# Fitting a nanobody to lumazine-binding protein

How can one binder satisfy a surface that mixes oily side chains with charged ones? Burying hydrocarbon is favorable, but burying a charge is costly unless a partner replaces the water it loses. This site on a lumazine-binding protein from Pseudomonadota poses that problem to a nanobody (VHH). Every structure and outcome here is computed rather than measured.

Target sequence: MTTTATASQPTCDAEQSEVLKPIEQYFLGHARDDAAPMRLAFLPTAHIESMRDGVFTSWPLDVYCERFKGTPAADEADRRRTVDWIDIGGLSAAAKITLVHGPVTFTDYFVLLKTADGWKIANKAFHGRPS

Starting nanobody: QVQLQESGGGLVQAGGSLRLSCAKSGRTDSIRTMGWFRQAPGKEREFVAAIMWNIGITNYADSVKGRFTILRDKGMNTAYLQMNSLEPEDTAVYYCAASTSYDLRSGPYAFWGQGTQVTVSS

Folding the sequences together gives this model.
Amino acid sequence: MTTTATASQPTCDAEQSEVLKPIEQYFLGHARDDAAPMRLAFLPTAHIESMRDGVFTSWPLDVYCERFKGTPAADEADRRRTVDWIDIGGLSAAAKITLVHGPVTFTDYFVLLKTADGWKIANKAFHGRPS
Amino acid sequence: QVQLQESGGGLVQAGGSLRLSCAKSGRTDSIRTMGWFRQAPGKEREFVAAIMWNIGITNYADSVKGRFTILRDKGMNTAYLQMNSLEPEDTAVYYCAASTSYDLRSGPYAFWGQGTQVTVSS
Repeated sequence: MTTTATASQPTCDAEQSEVLKPIEQYFLGHARDDAAPMRLAFLPTAHIESMRDGVFTSWPLDVYCERFKGTPAADEADRRRTVDWIDIGGLSAAAKITLVHGPVTFTDYFVLLKTADGWKIANKAFHGRPS
Repeated sequence: QVQLQESGGGLVQAGGSLRLSCAKSGRTDSIRTMGWFRQAPGKEREFVAAIMWNIGITNYADSVKGRFTILRDKGMNTAYLQMNSLEPEDTAVYYCAASTSYDLRSGPYAFWGQGTQVTVSS
């Protein structure tokens, strides 16, 4: 039995697997506290953006990546990461991620683009709340 | 469609070690997570350990942390549970499970093996 559709567009399962690749690198970046998987996950032009108490913050990818020091969190074994959904429209996609990172639960929304080098996260908008 | 086959269970003395194996076969390309659960007599089934298949991120129950290690060999389509410093309280039927999600503890785990008995004697 073939696992890949032969229609004019790939099956939802097949393309979802490709969209998951940058998201997996993003998870690995958090798990290892490592910028290298993050740079594989995001477009170089990506921004990571949030609103907190009425203040807009926008980090270019290079600034975002400086936060990762190679020192995994002491509670990494208790951290949980979930892909809530993926929505694919041709060469663009959106995804919702939940990260339970100790006392803070983050909701991430990604927009993604399919490039010649595969799918990449073009932007992350997020919100942190108490777990 | 997805089949899980455990092996490696048996009888072992306290303080000993055992390695369980779980081979996945069939239509496995959608499997994101493999895990181990156990059920002791008279108790509910409990989470032991899990691994994200593609990238190797792991999670462990507190009761086994430091003693058990989950591993996988992507080429062999096989997950392993290395169990060291075994205690009588580790006696249970151990189940391999697989999920299409990335939630290591909650799954949901849709695919299950038949279980393998581990007995730790004093």

Numbering runs sequentially along each chain, without an antibody scheme. All mutations lie in the binder's three recognition loops, CDR1 to CDR3. Each mutant is made from and compared with the incumbent, the best design so far.

## Mutant 1: tryptophan in place of Arg27, asparagine in place of Ile57

Problem: If the binder carries these mutations, does its predicted binding get stronger?

Solution: No, it weakens instead. Arg27 in CDR1 has no steady partner, while Ile57 in CDR2 rests against the target's Phe27, Leu28 and Ala31. Polar asparagine probably suits that oily patch poorly, but the mutant has no reliable pose, and either mutation could be responsible. Both are dropped.

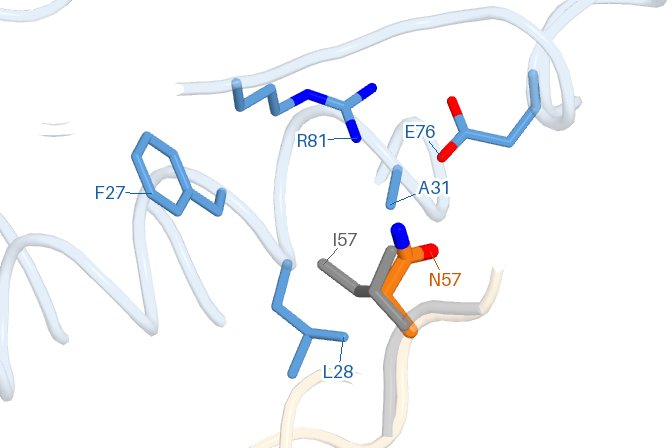
Asparagine (orange) in place of Ile57 (gray), overlaid on the incumbent's pose near target Phe27, Leu28 and Ala31 (blue). Here and below, any dashes link polar atoms that lie close in one sampled model; a bond that most other predictions lack is treated as absent in the text.

## Mutant 2: phenylalanine in place of Asn54, threonine in place of Ile55

Problem: Is the binder predicted to bind better with this pair?

Solution: No, worse. Both original CDR2 residues lie against target Glu24, and Asn54 hydrogen-bonds to it. A phenyl ring cannot make that bond, a plausible cost, though threonine may contribute. The pose is uncertain, and the incumbent stays.

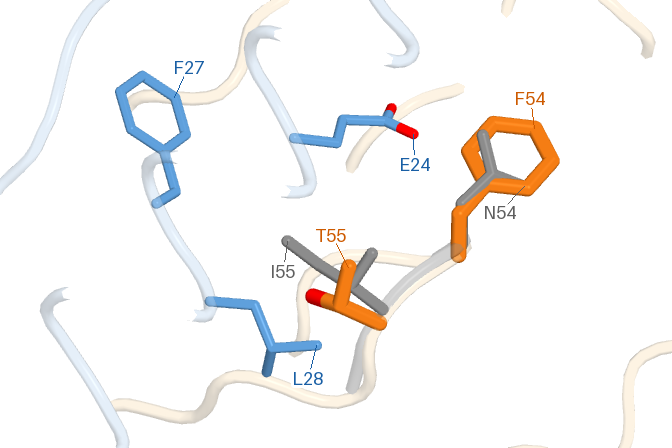
Phenylalanine in place of Asn54 and threonine in place of Ile55, overlaid on the incumbent's pose near target Glu24, Phe27 and Leu28.

## Mutant 3: threonine in place of Arg32

Problem: Is this mutation a step backward?

Solution: Yes, predicted binding worsens. The binder's Arg32, in CDR1, hydrogen-bonds to target Ser17 and leans on Leu20. Short, branched threonine may fit here less well than a longer side chain, though no trustworthy pose confirms this. Arginine stays.

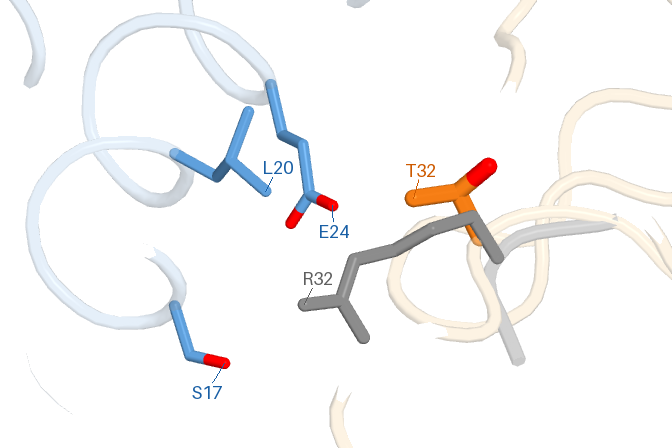
Threonine in place of binder Arg32, with target Ser17, Leu20 and Glu24.

## Mutant 4: proline in place of Asn59, glutamate in place of Asp103

Problem: Plainly, does this pair help or harm?

Solution: It harms predicted binding. Asn59 in CDR2 hydrogen-bonds to the backbone of target Ala77, and Asp103 in CDR3 grazes target Arg80, Arg81 and Thr82. Proline cannot donate a hydrogen bond and may distort its own backbone, but the pose is unresolved and the effects are inseparable. Neither is kept.

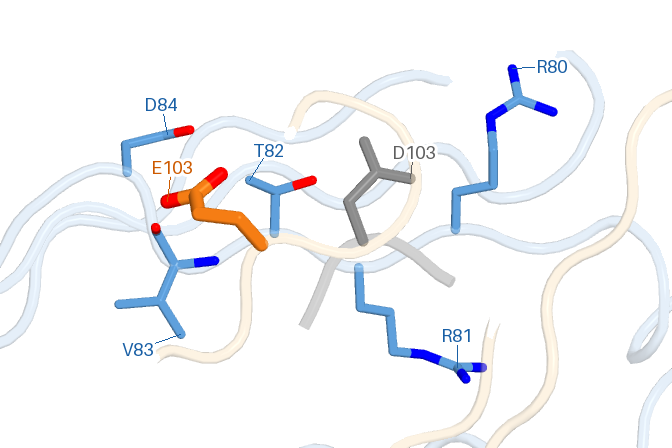
Glutamate in place of Asp103, with target Arg80 through Asp84.

## Mutant 5: lysine in place of Arg32, leucine in place of Ile55

Problem: With these mutations, does modelled binding get stronger?

Solution: No, it weakens. Lysine keeps the positive charge of the residue that meets target Ser17 and Leu20, and leucine keeps the hydrocarbon character of the one beside target Glu24. Yet the mutant cannot be placed reliably, suggesting that shape matters at one or both positions. The incumbent stands.

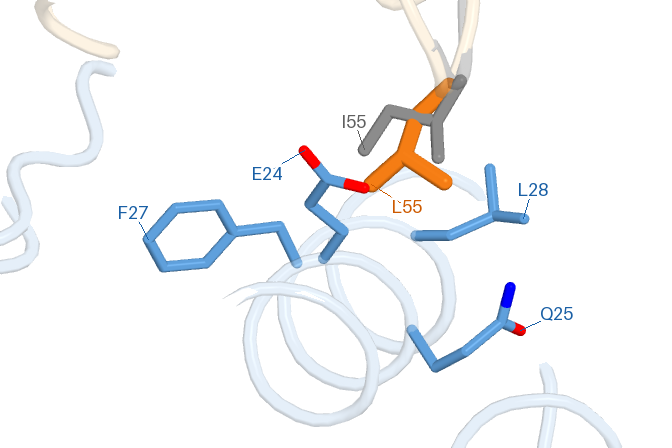
Leucine in place of Ile55, overlaid on the incumbent's pose near target Glu24, Gln25, Phe27 and Leu28.

## Mutant 6: valine in place of Ile55, leucine in place of Ile57, aspartate in place of Ala110

Problem: Is binding expected to be better with these three?

Solution: No, worse. Two mutations reshape side chains that meet the target helix from Glu24 to Ala31. The third adds charge at a CDR3 position with no steady contact. Without a dependable pose the cause remains open, and all three are discarded.

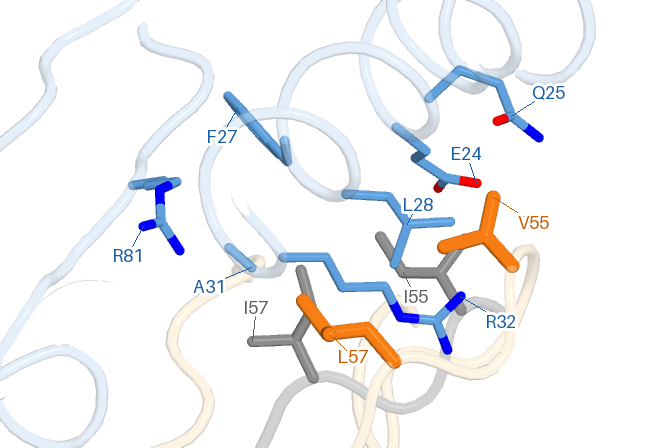
Valine in place of Ile55 and leucine in place of Ile57, with target Glu24, Phe27, Leu28 and Ala31.

## Mutant 7: leucine in place of Met52

Problem: Does this mutation set the binder back?

Solution: Yes, computed binding worsens. Met52 in CDR2 presses against target Phe27. Leucine is also oily, but its shorter, forked chain may meet the ring less well. No convincing pose emerges, and methionine stays.

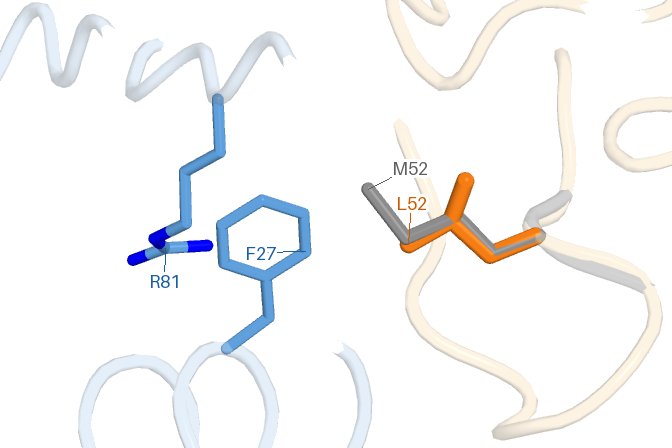
Leucine in place of Met52, overlaid on the incumbent's pose near target Phe27 and Arg81.

## Mutant 8: glutamine in place of Leu104

Problem: Does this mutation help or harm?

Solution: It helps predicted binding. Neither side chain at this CDR3 position touches the target steadily, so contacts do not explain the gain. A polar amide may simply tolerate water better than leucine does. This mutant becomes the incumbent.

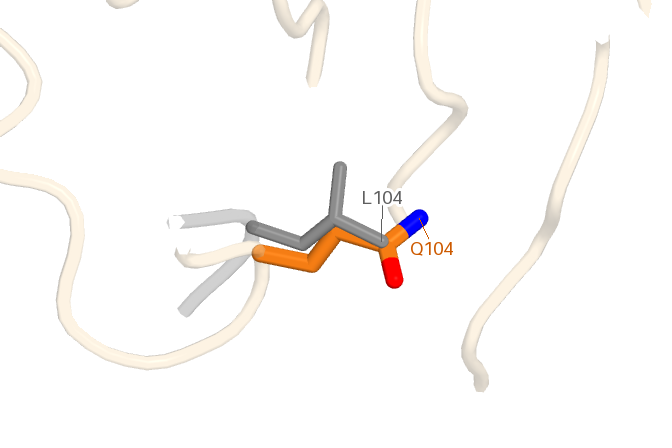
Glutamine in place of Leu104, with no target residue near enough to draw.

## Mutant 9: valine in place of Met52, glutamate in place of Asn59

Problem: If the binder carries this pair, does predicted binding strengthen?

Solution: No, it weakens greatly. Valine may be too short to reach target Phe27, while glutamate replaces the hydrogen-bond partner of target Ala77 with a negative charge near the acidic Glu76 and Asp78. Either could hurt, and the pose is uncertain. Both are dropped.

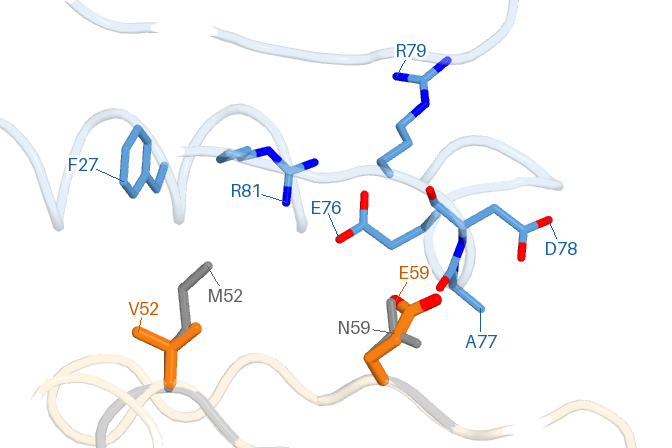
Valine in place of Met52 and glutamate in place of Asn59, overlaid on the incumbent's pose near target Phe27, Glu76, Ala77 and Asp78.

## Mutant 10: tyrosine in place of Arg32, tryptophan in place of Met52, tyrosine in place of Asn59

Problem: Is the binder predicted to bind better with these three?

Solution: Yes, better. Tyr32 keeps contact with target Leu20 but gives up the bond to Ser17. Trp52 sets an aromatic surface against target Phe27. Tyr59 forgoes the bond to target Ala77 and only brushes Ala31 and Glu76.

The pose also shifts. In CDR3, Ser101 now meets target Arg80 and hydrogen-bonds to Thr82, while Tyr102 bonds backbone to backbone with target Arg81. Binder Ile57 leaves target Phe27 and Ala31, and framework Asp62 escapes the like charge of target Asp78. The gain may come from this rearrangement, with no single mutation earning the credit. All three carry forward.

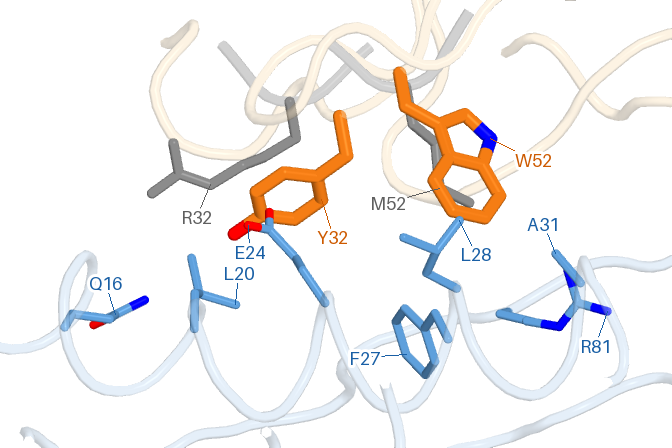
Tyrosine in place of binder Arg32 and tryptophan in place of Met52, with target Leu20, Glu24 and Phe27.

## Mutant 11: arginine in place of Tyr32, leucine in place of Ile57, tryptophan in place of Ser106

Problem: Is this combination a step backward?

Solution: Yes, predicted binding worsens sharply. In the incumbent, Tyr32 touches target Leu20, Ile57 touches target Leu28, and Ser106 in CDR3 hydrogen-bonds to target Asp78. All three change at once and no reliable pose results, so this mutant alone cannot assign blame. None is kept.

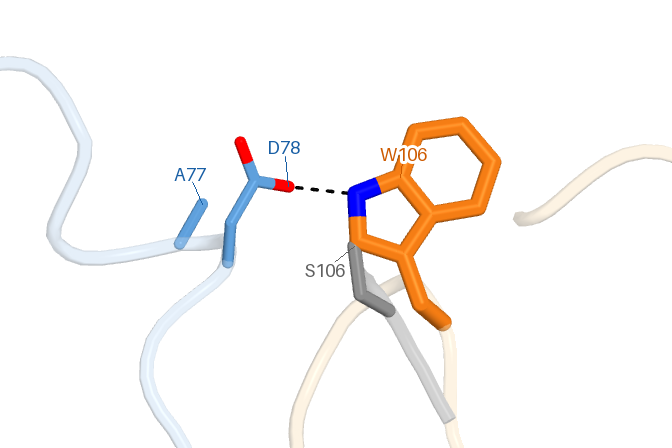
Tryptophan in place of Ser106, with target Ala77 and Asp78.

## Mutant 12: methionine in place of Trp52, tryptophan in place of Ser106

Problem: Does this pair help or harm?

Solution: It greatly harms modelled binding. One mutation removes the ring beside target Phe27, and the other replaces the small hydroxyl partner of target Asp78 with a bulky ring. Either could explain the unsettled pose. The incumbent stays.

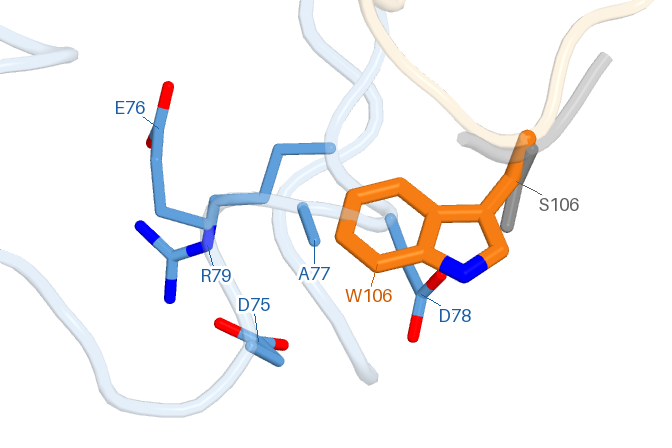
Tryptophan in place of Ser106, overlaid on the incumbent's pose near target Asp75 through Arg79.

## Mutant 13: tryptophan in place of Ser106

Problem: With this mutation alone, does predicted binding get stronger?

Solution: No, it becomes far weaker, with no dependable pose. Serine nestles against target Asp78 and hydrogen-bonds to it, in a space where tryptophan probably cannot fit. This mutation could suffice to explain the previous two results. Serine stays.

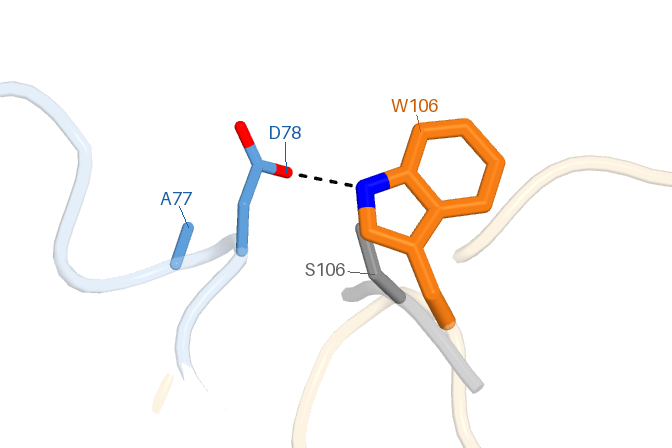
Tryptophan in place of Ser106, beside target Ala77 and Asp78.

## Mutant 14: leucine in place of Ile57

Problem: Is computed binding better with this mutation?

Solution: No, about the same. Both isomers rest against target Leu28, which binder Ile55 now also reaches. In this pose, the patch apparently accepts either hydrocarbon shape. The incumbent remains unchanged.

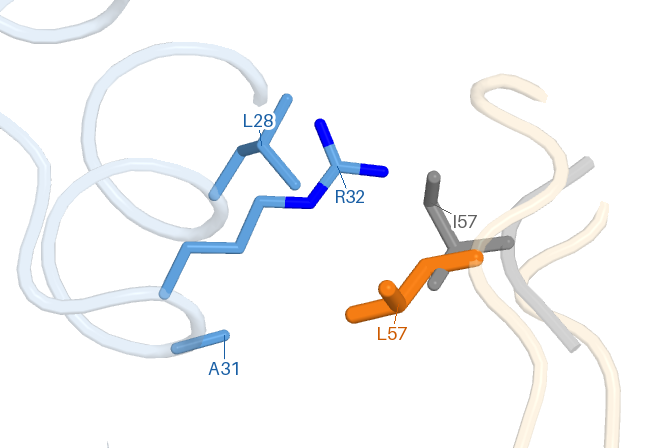
Leucine in place of Ile57, with the target's Leu28, Ala31 and Arg32.

## Mutant 15: methionine in place of Tyr32, leucine in place of Ile57

Problem: Is this pair a step backward?

Solution: No, it is a predicted step forward. Leu57 keeps the contact with target Leu28, while Met32 only skims target Leu20 and Glu24, where tyrosine sits against Leu20. Binder Ser101 trades its hydrogen bond to target Thr82 for packing. Since leucine alone changes little, methionine or the pairing probably supplies the gain, though the contacts do not show how. Both carry forward.

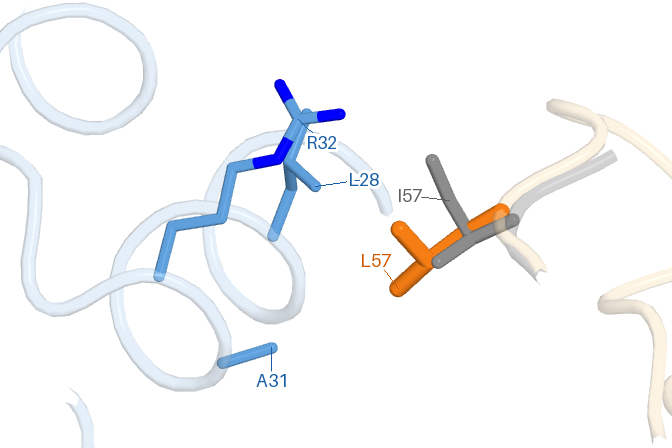
Leucine in place of Ile57, beside the target's Leu28, Ala31 and Arg32.

## Mutant 16: threonine in place of Asp29, leucine in place of Asn54

Problem: Put plainly, do these mutations help or harm?

Solution: They severely harm predicted binding. Position 29 in CDR1 has no steady contact either way. Leu54 still touches target Glu24 but loses asparagine's hydrogen bond, while binder Ser101 returns from packing to hydrogen bonding with target Thr82. Covering a carboxylate with hydrocarbon is the likelier cost, although it is not tested alone. Both are dropped.

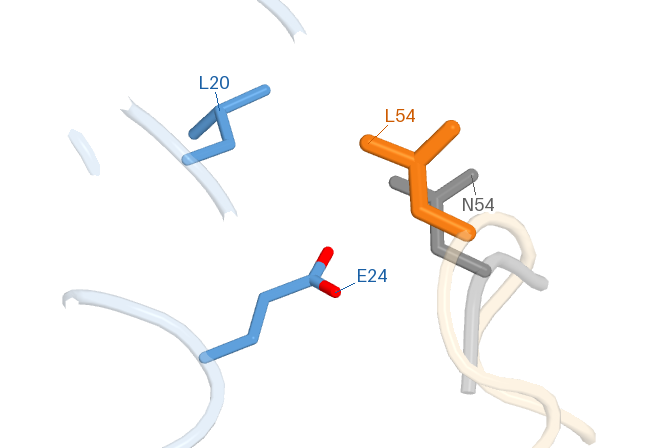
Leucine in place of Asn54, with target Leu20 and Glu24.

## Mutant 17: tryptophan in place of Ser101, valine in place of Tyr102, aspartate in place of Ser106

Problem: If CDR3 carries these three, does modelled binding strengthen?

Solution: No, it weakens drastically. In the incumbent, Ser101 fits against target Arg80 and Thr82, while Tyr102 spans target Glu24, Phe27 and Arg81 and hydrogen-bonds to the glutamate. Tryptophan may crowd the strand, valine lacks both ring and hydroxyl, and aspartate may repel target Asp78. No credible pose distinguishes these explanations, and the incumbent stands.

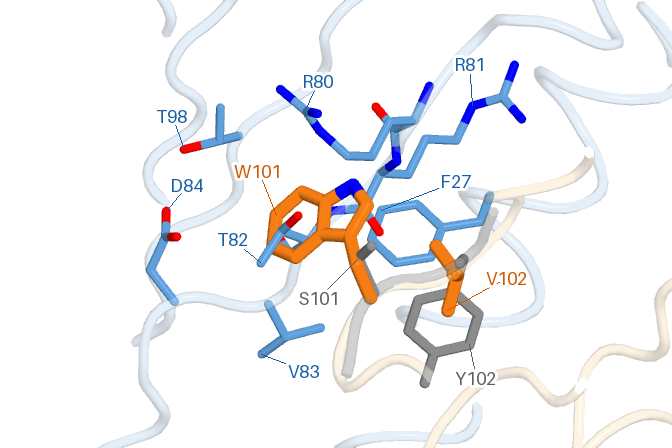
Tryptophan in place of Ser101 and valine in place of Tyr102, overlaid on the incumbent's pose near target Phe27 and Arg80 through Asp84.

## Mutant 18: threonine in place of Gly26, asparagine in place of Gln104, phenylalanine in place of Arg105

Problem: Is the binder predicted to bind better with this set?

Solution: No, far worse. Position 26 in CDR1 has no steady contact before or after. By now Gln104 hydrogen-bonds to both the side chain and backbone of target Glu76, whereas the shorter asparagine bonds only to backbone, at target Glu76 and Arg79. Phe105 still touches target Ala77 but loses the backbone bond to it and the salt bridge to target Asp78.

Binder Ser106 also stops packing against that aspartate, and new hydrogen bonds from Tyr59 to target Glu76 and from Ser101 to target Thr82 do not compensate. The lost charge pair is a plausible but unisolated cause. None is kept.

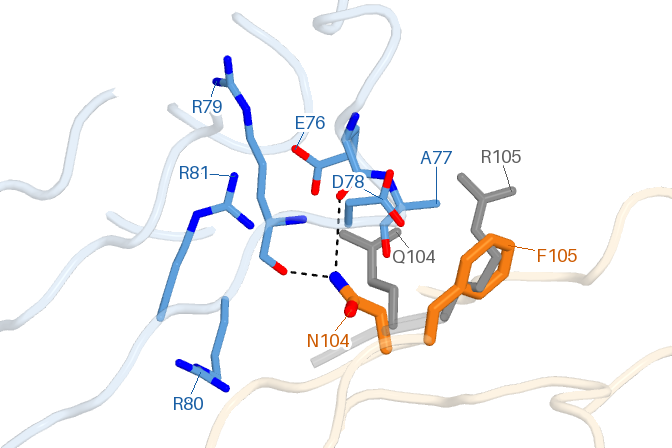
Asparagine in place of Gln104 and phenylalanine in place of Arg105, with target Glu76 through Arg81.

## The resulting design

Mutant 15 is the best overall, with a confidently modelled interface and far better predicted binding than the start. It carries Met32, Trp52, Leu57, Tyr59 and Gln104.

Final nanobody: QVQLQESGGGLVQAGGSLRLSCAKSGRTDSIMTMGWFRQAPGKEREFVAAIWWNIGLTYYADSVKGRFTILRDKGMNTAYLQMNSLEPEDTAVYYCAASTSYDQRSGPYAFWGQGTQVTVSS

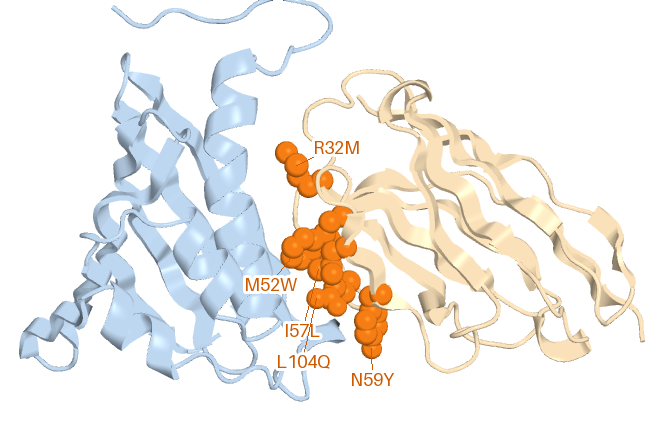
The final complex, with the target pale blue, the binder pale orange and side chains that differ from the start as orange spheres.

## What this target wants from a binder

Along the target's helix, the predictions favor oily CDR2 side chains: Trp52 against target Phe27, and Ile55 with leucine or isoleucine at 57 against target Leu28. Target Glu24 appears to need hydrogen-bond donors, supplied by Asn54 and Tyr102. That tyrosine also links the helix to the target's strand at Arg81.

From target Glu76 to Thr82, the predictions favor a polar, closely fitted CDR3: small Ser101 against the strand, Gln104 bonded to target Glu76, and Arg105 and Ser106 holding target Asp78. Binder Asp103 and Pro108 rest against target Arg80, and Tyr59 against target Ala77. Methionine is favored at binder position 32 despite making little contact.

The clearest things to avoid, each tested alone, are tryptophan at 106, leucine at 52 and threonine at 32. Less directly, the predictions argue against replacing the polar partners of target Glu24 and Asp78 with hydrocarbon, or bringing negative charge near the target's Glu76 and Asp78.